Side-chain replacements in a minibinder against FlgN

The starting design was a 77-residue minibinder, two helices joined by an acidic loop, lying along a long helix of the flagellar protein FlgN from Xanthomonas. All structures and changes in binding described here were computed by a model that rates predicted interfaces, and none was measured.

Target: MDETQALRAELKDLREMVDILMGRLNGLHQVVQQFALDRENPTEVLMRHLDDAAERSAADMLQSPLSDATRDEHLRVCREIVGFLNNARLQLQKDSGLQPPLERGLPGMK

Starting binder: KKEEKKEIKEEIKSFVKQLQKEMKSLAKILRKIFVKRPSKDDDDDDDLASFLISLFLKNYPFIVKVIKKAKKLFKKI

A model of the two together, with the target as the first chain:
Amino acid sequence: MDETQALRAELKDLREMVDILMGRLNGLHQVVQQFALDRENPTEVLMRHLDDAAERSAADMLQSPLSDATRDEHLRVCREIVGFLNNARLQLQKDSGLQPPLERGLPGMK
Amino acid sequence: KKEEKKEIKEEIKSFVKQLQKEMKSLAKILRKIFVKRPSKDDDDDDDLASFLISLFLKNYPFIVKVIKKAKKLFKKI
């Protein structure tokens, strides 16, 4: 393998890592942005908006030259956070024995 | 061959610039959330901000690994 081919192989490895990292950062950015937008809204609204945003992003990325790794990691992050919010919401309702007031802002996530 | 190495160097620079830009953008948003929610008033809000910051920090070792790999490859050229 000549020197240029070896450099190209190392660049390919680096590109794959960058693609994964970019997807994670894009997903986290989308999550944090949605938290800021839905700050005064009930957790159910935030979850719905995150699901909707993830679906729109997935549809847009199908027409894009973005790598599969970037798209997959973006969606994985968004869905992981929605799942976390849902579990925290259900656990809070179960522990309190009463429905928490939705107007108190975000549930404690506890 | 010389031109090809130059192209690889520019691609690595582009990767690093792009990552730094995204990290700065995300850090700005996280700071706004953290600063706006003093820990004294409500532990629930602090837990959420803590969770979001911990997600970012979880990725910090991977970010460092990517930048080290980029620096190492750039030095080889």

The binder's helices shared a hydrophobic stripe running from FlgN Leu7 to Phe35, with salt bridges to the target's Glu3, Arg8, Glu10 and Arg15 at one end. The second helix also reached FlgN Ile81 and Phe84. This design was the initial baseline, and every replacement below is in the binder.

The first candidate, L26F/I33M/L52A/A70N, gave a large predicted loss. The original residues had covered FlgN Leu14, Leu28, Val31, Val32 and Phe35, and without them the model could not place the binder reliably. Shrinking Leu52 and making position 70 polar may have weakened the hydrophobic face, but no single replacement could be blamed.

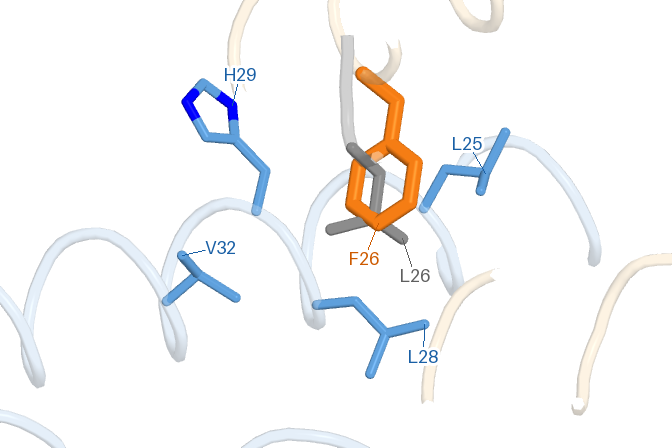
L26F near FlgN Leu25, Leu28, His29 and Val32, with the old side chain gray, the new one orange and target residues blue. Here and below, any dashes link polar atoms that lie close in one sampled model; some don't hold up in repeat predictions, and the text doesn't count them.

E11N/L48Y brought a predicted loss. Tyr48 kept the contact with FlgN Phe35 and added hydrogen bonds to the backbone there and at Ala36. Neutral Asn11 still touched the target's Leu11 but gave up the salt bridge to Arg15, which may have mattered more.

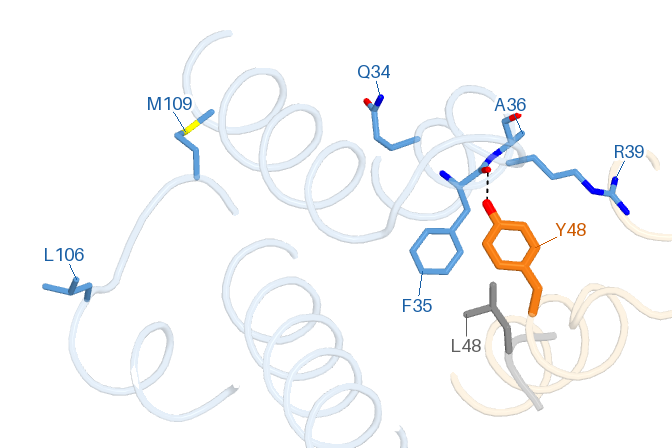
L48Y beside FlgN Phe35, Ala36 and Arg39.

E22W alone was also a predicted loss. Glu22 had rested on FlgN Met22, whereas the tryptophan lay against Leu25, Asn26 and His29. The binder's Leu19 lost the target's Val18 and Met22, suggesting that the bulky ring disturbed the packing one turn away.

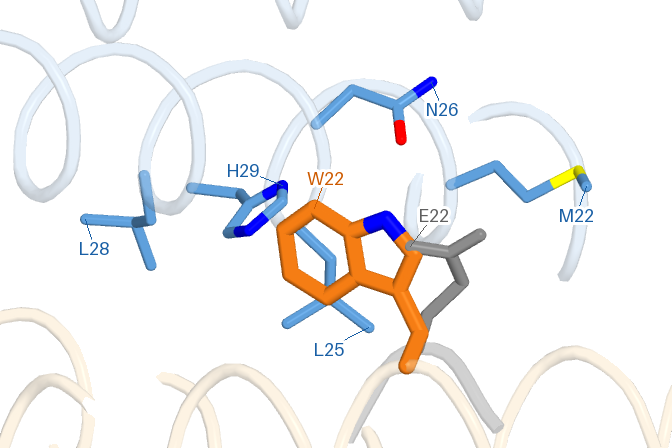
E22W among FlgN Met22, Leu25, Asn26 and His29.

For E11Y/F15W/D43M/K76R, the model predicted a loss. Tyr11 touched FlgN Arg15 without a salt bridge, and Trp15 left Leu14 and Arg15 for Leu21 while keeping Val18. The binder's Leu19 again lost contacts. Met43 newly reached the target's Phe84 and Leu85, and Arg76 preserved the bridge to Glu10, so the first helix seemed the likelier source of trouble.

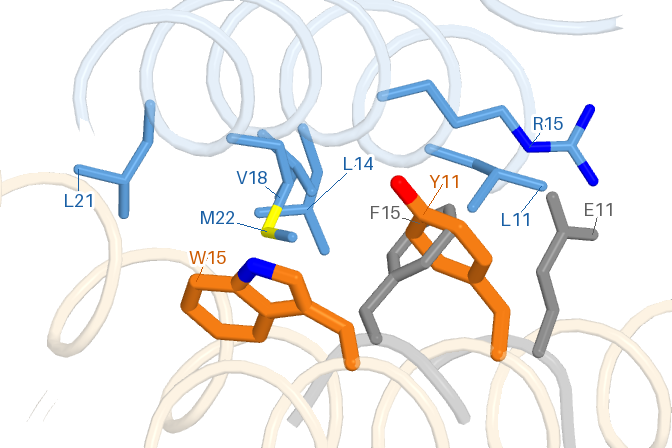
F15W and E11Y against FlgN Leu11, Leu14, Arg15 and Val18.

L26Y/K65V led to a predicted loss. Tyr26 retained FlgN Leu28 and Val32 and added His29, while the shorter Val65 hardly reached Met17, where the lysine had rested. Either that gap or crowding by the ring could have been responsible.

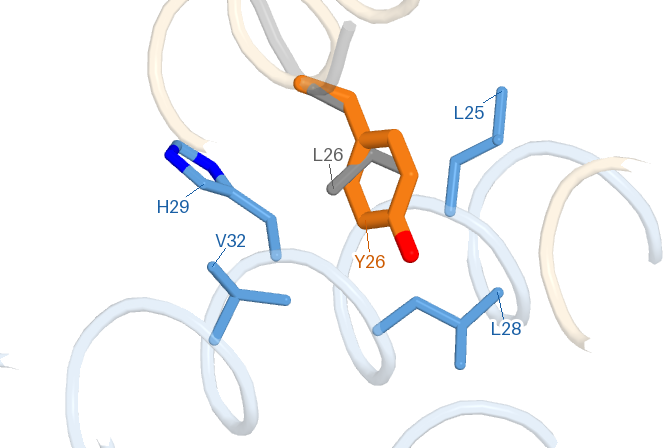
L26Y facing FlgN Leu28, His29 and Val32.

I33V produced a predicted gain and became the baseline. The isoleucine, at the end of the first helix, had touched only FlgN Val32. Valine also met Phe35 and Ala36, and its backbone hydrogen-bonded to Arg39. The binder's Leu26, Ile29 and Phe34 found new contacts too, as though removing one carbon had let the helix settle closer.

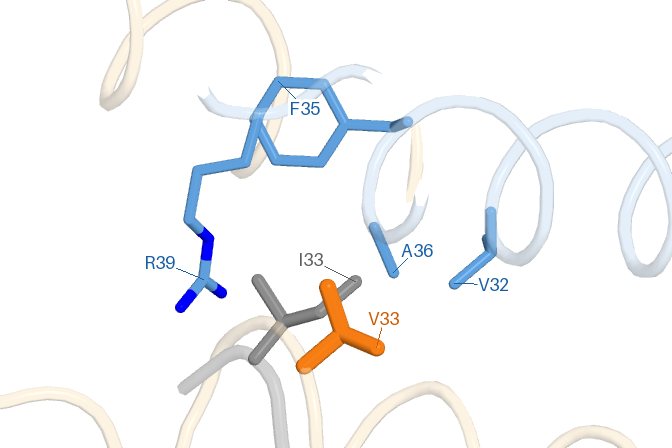
I33V next to FlgN Val32, Phe35, Ala36 and Arg39.

With D45H/F62Y came a predicted gain, and both replacements were carried forward. Asp45, in the loop, had only grazed FlgN Phe35, but histidine lay against Phe35, Arg39 and Thr43 and hydrogen-bonded to the backbone of Asn41. Phe62 had by then only brushed the target's Leu21, while tyrosine reached Leu106. A ring plausibly suited the surface around Phe35 better than a carboxylate, though neither replacement was tried alone.

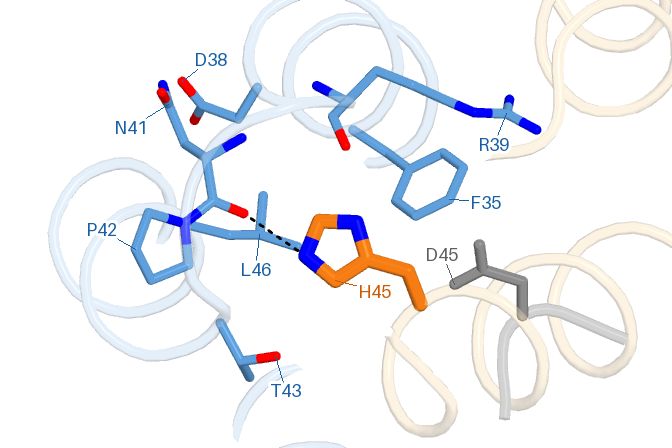
D45H beside FlgN Phe35, Arg39, Asn41 and Thr43.

N59D/L73I registered a predicted loss. Asp59 turned a hydrogen bond with FlgN Arg24 into a salt bridge, and Ile73 added Leu14 to the contact with Glu10. Those local changes did not explain the result, although the binder's Phe15, Asp44 and Leu55 each lost a contact elsewhere.

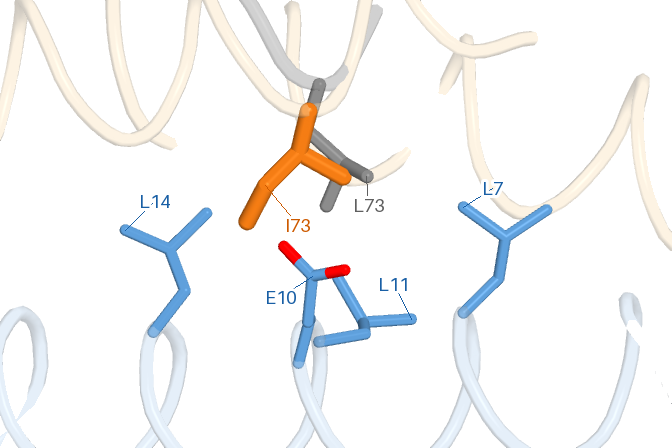
L73I near FlgN Glu10, Leu11 and Leu14.

K1I/I8T/F51I/L55H resulted in a large predicted loss. Lys1 had been peripheral, but Ile8 had covered FlgN Arg8 and Leu11, and Phe51 and Leu55 had together met Phe84, Pro100, Pro101 and Leu102. No dependable binding arrangement emerged, perhaps because polar side chains had entered hydrophobic sites on both helices.

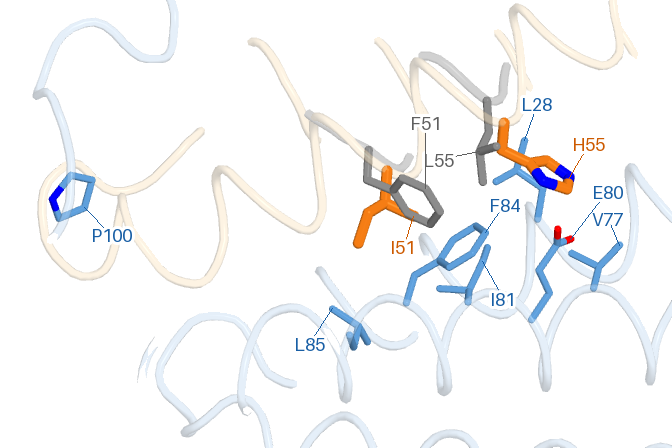
L55H and F51I near FlgN Leu28, Ile81, Phe84 and Pro100.

K1N left predicted binding essentially unchanged and was not kept. Lysine had skimmed FlgN Asp2 and Thr4, and asparagine hydrogen-bonded to Thr4. Such a bond at a chain end probably competes with water and adds little.

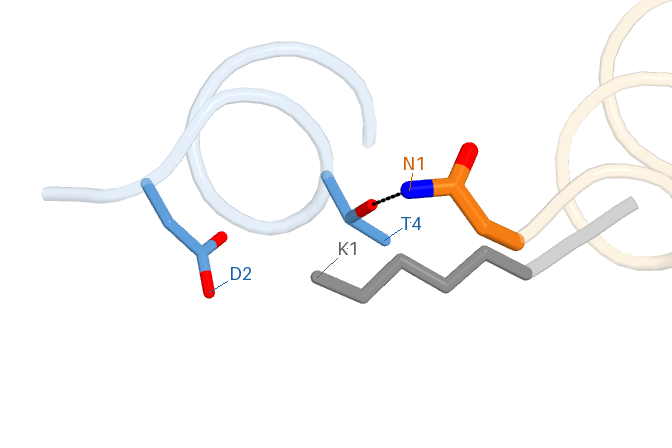
K1N beside FlgN Asp2 and Thr4.

The candidate I12L/F15Y/P38L/F51L showed a large predicted loss. Leu12 firmed up a faint contact with FlgN Leu11, but Tyr15 left Leu11 and Leu14 as it hydrogen-bonded to Arg15. Leu38 lost the proline's contact with the target's Arg39, and Leu51 kept Phe84 while trading Pro100 and Pro101 for Ile81. The binder's Leu19 lost FlgN Val18, as it had with Trp15, hinting that position 15 had little spare room.

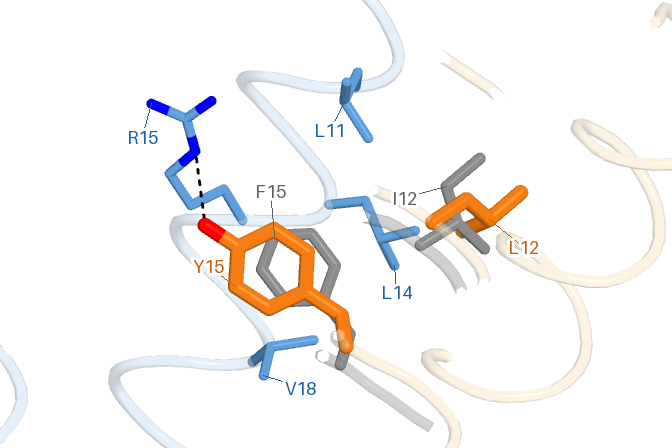
F15Y and I12L against FlgN Leu11, Leu14, Arg15 and Val18.

E4Y/F34L/F51M/A70F came out as a predicted loss. Tyr4 forfeited the salt bridge to FlgN Arg8, Met51 held only Phe84, and position 34 stayed clear of the target. Phe70 reached Val18 as well as Leu14, but the binder's Phe15 lost its hold on that leucine, possibly displaced by the new ring.

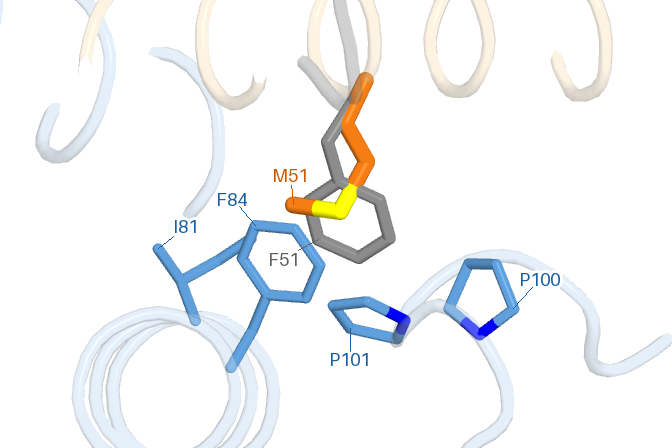
F51M near FlgN Ile81, Phe84, Pro100 and Pro101.

F15L/E22K/L26T/F51K yielded a predicted gain and became the baseline. Leu15 kept FlgN Leu14, Arg15 and Val18, giving up Leu11. Lys22 held the target's Met22 and Leu25, extended to His29 and hydrogen-bonded to Asn26, while the smaller Thr26 sat on Leu25 and Leu28 instead of Leu28, His29 and Val32. Lys51 left the target's prolines, lay across Ile81 and Phe84, and formed a salt bridge with Glu80. Lysine can lay its carbon chain on a hydrophobic patch and offer its charge at the rim, which may have suited both sites, but the credit belonged to the group.

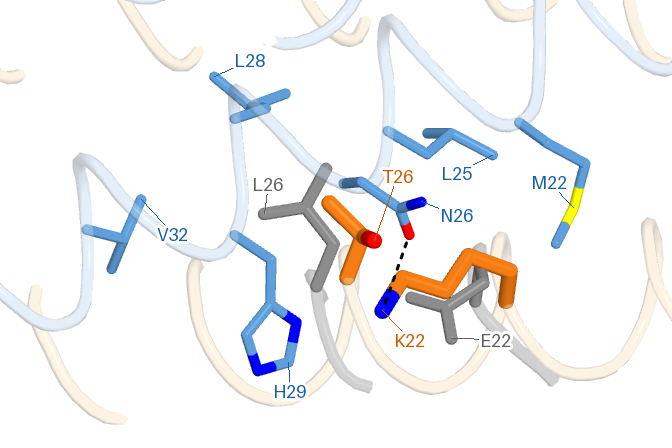
E22K and L26T along FlgN Met22, Leu25, Asn26, Leu28 and His29.

L55I made no appreciable predicted difference, so leucine stayed. Isoleucine kept FlgN Ile81 and added Leu28, suggesting that either aliphatic shape fitted.

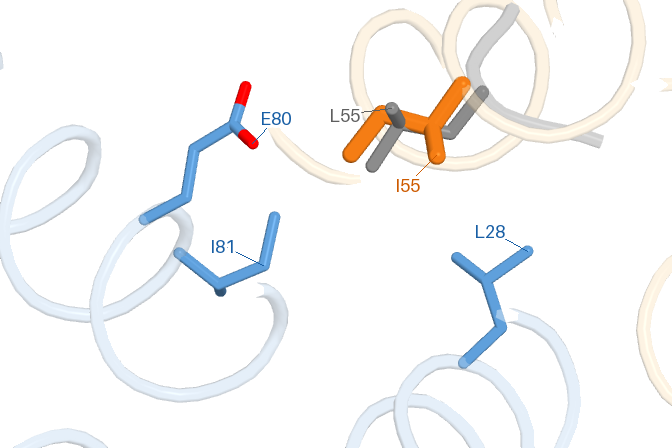
L55I near FlgN Leu28, Glu80 and Ile81.

For K36A/D44E the prediction was flat, and the baseline stood. Neither loop position had been in steady contact with the target. The backbone of Ala36 now hydrogen-bonded to FlgN Arg39, and Glu44 bonded to Thr43, perhaps too peripherally to matter.

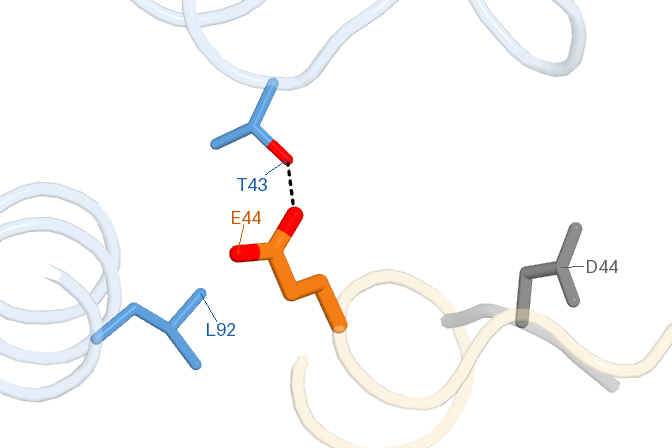
D44E near FlgN Thr43 and Leu92, with the old binder laid onto the new pose.

Q18Y/L30Y/N59D/L73K gave neither a predicted gain nor a loss and was set aside. Tyr18 covered FlgN Val18 and Met22, the latter scarcely touched by glutamine, and Tyr30 kept Val32. Asp59 again bridged to the target's Arg24, and Lys73 swapped packing on Glu10 for a salt bridge. Meanwhile the binder's Thr26 and Leu52 lost FlgN Leu28, and Phe56 lost Leu25, which may have offset the additions.

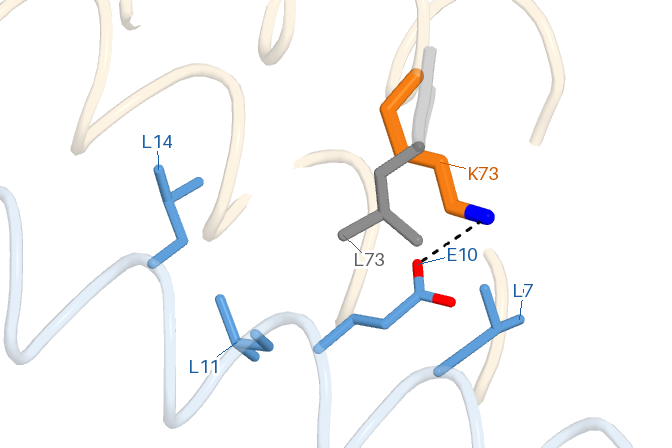
L73K near FlgN Glu10, Leu11 and Leu14.

The best design therefore carried F15L/E22K/L26T/I33V/D45H/F51K/F62Y. It showed a large predicted gain over the start, with a confidently modelled interface.

Final binder: KKEEKKEIKEEIKSLVKQLQKKMKSTAKILRKVFVKRPSKDDDDHDDLASKLISLFLKNYPYIVKVIKKAKKLFKKI

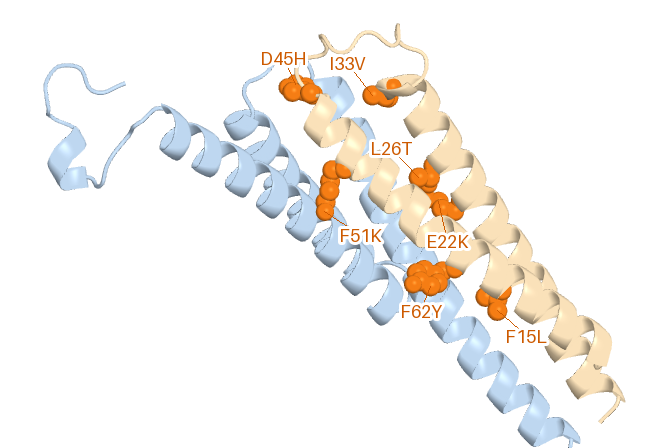
The final complex, with FlgN pale blue, the binder pale orange and side chains that differ from the start as orange spheres.

The predictions favored continuous, closely fitted cover of FlgN's hydrophobic stripe, supplied by binder Ile8, Leu15, Leu19, Ile29, Leu48, Leu52, Leu55, Phe56, Ile63, Val66 and Ala70. They favored modest side chains along the first helix, most clearly valine at 33, with leucine at 15 and threonine at 26 supported only within a group. The same caveat applied to His45 by the target's Phe35, Lys22 by Asn26 and Lys51 by Glu80. Binder Glu4 and Glu11 appeared worth keeping opposite FlgN Arg8 and Arg15, and the best design retained Lys5 and Lys76 opposite Glu3 and Glu10.

The predictions went against tryptophan at binder position 22 and, in combinations, against larger rings at 15, aromatics at 26 or 70, and polar residues at 8, 55 or 70. Extra hydrogen bonds or salt bridges did not by themselves ensure a predicted gain, particularly when neighboring residues lost their packing.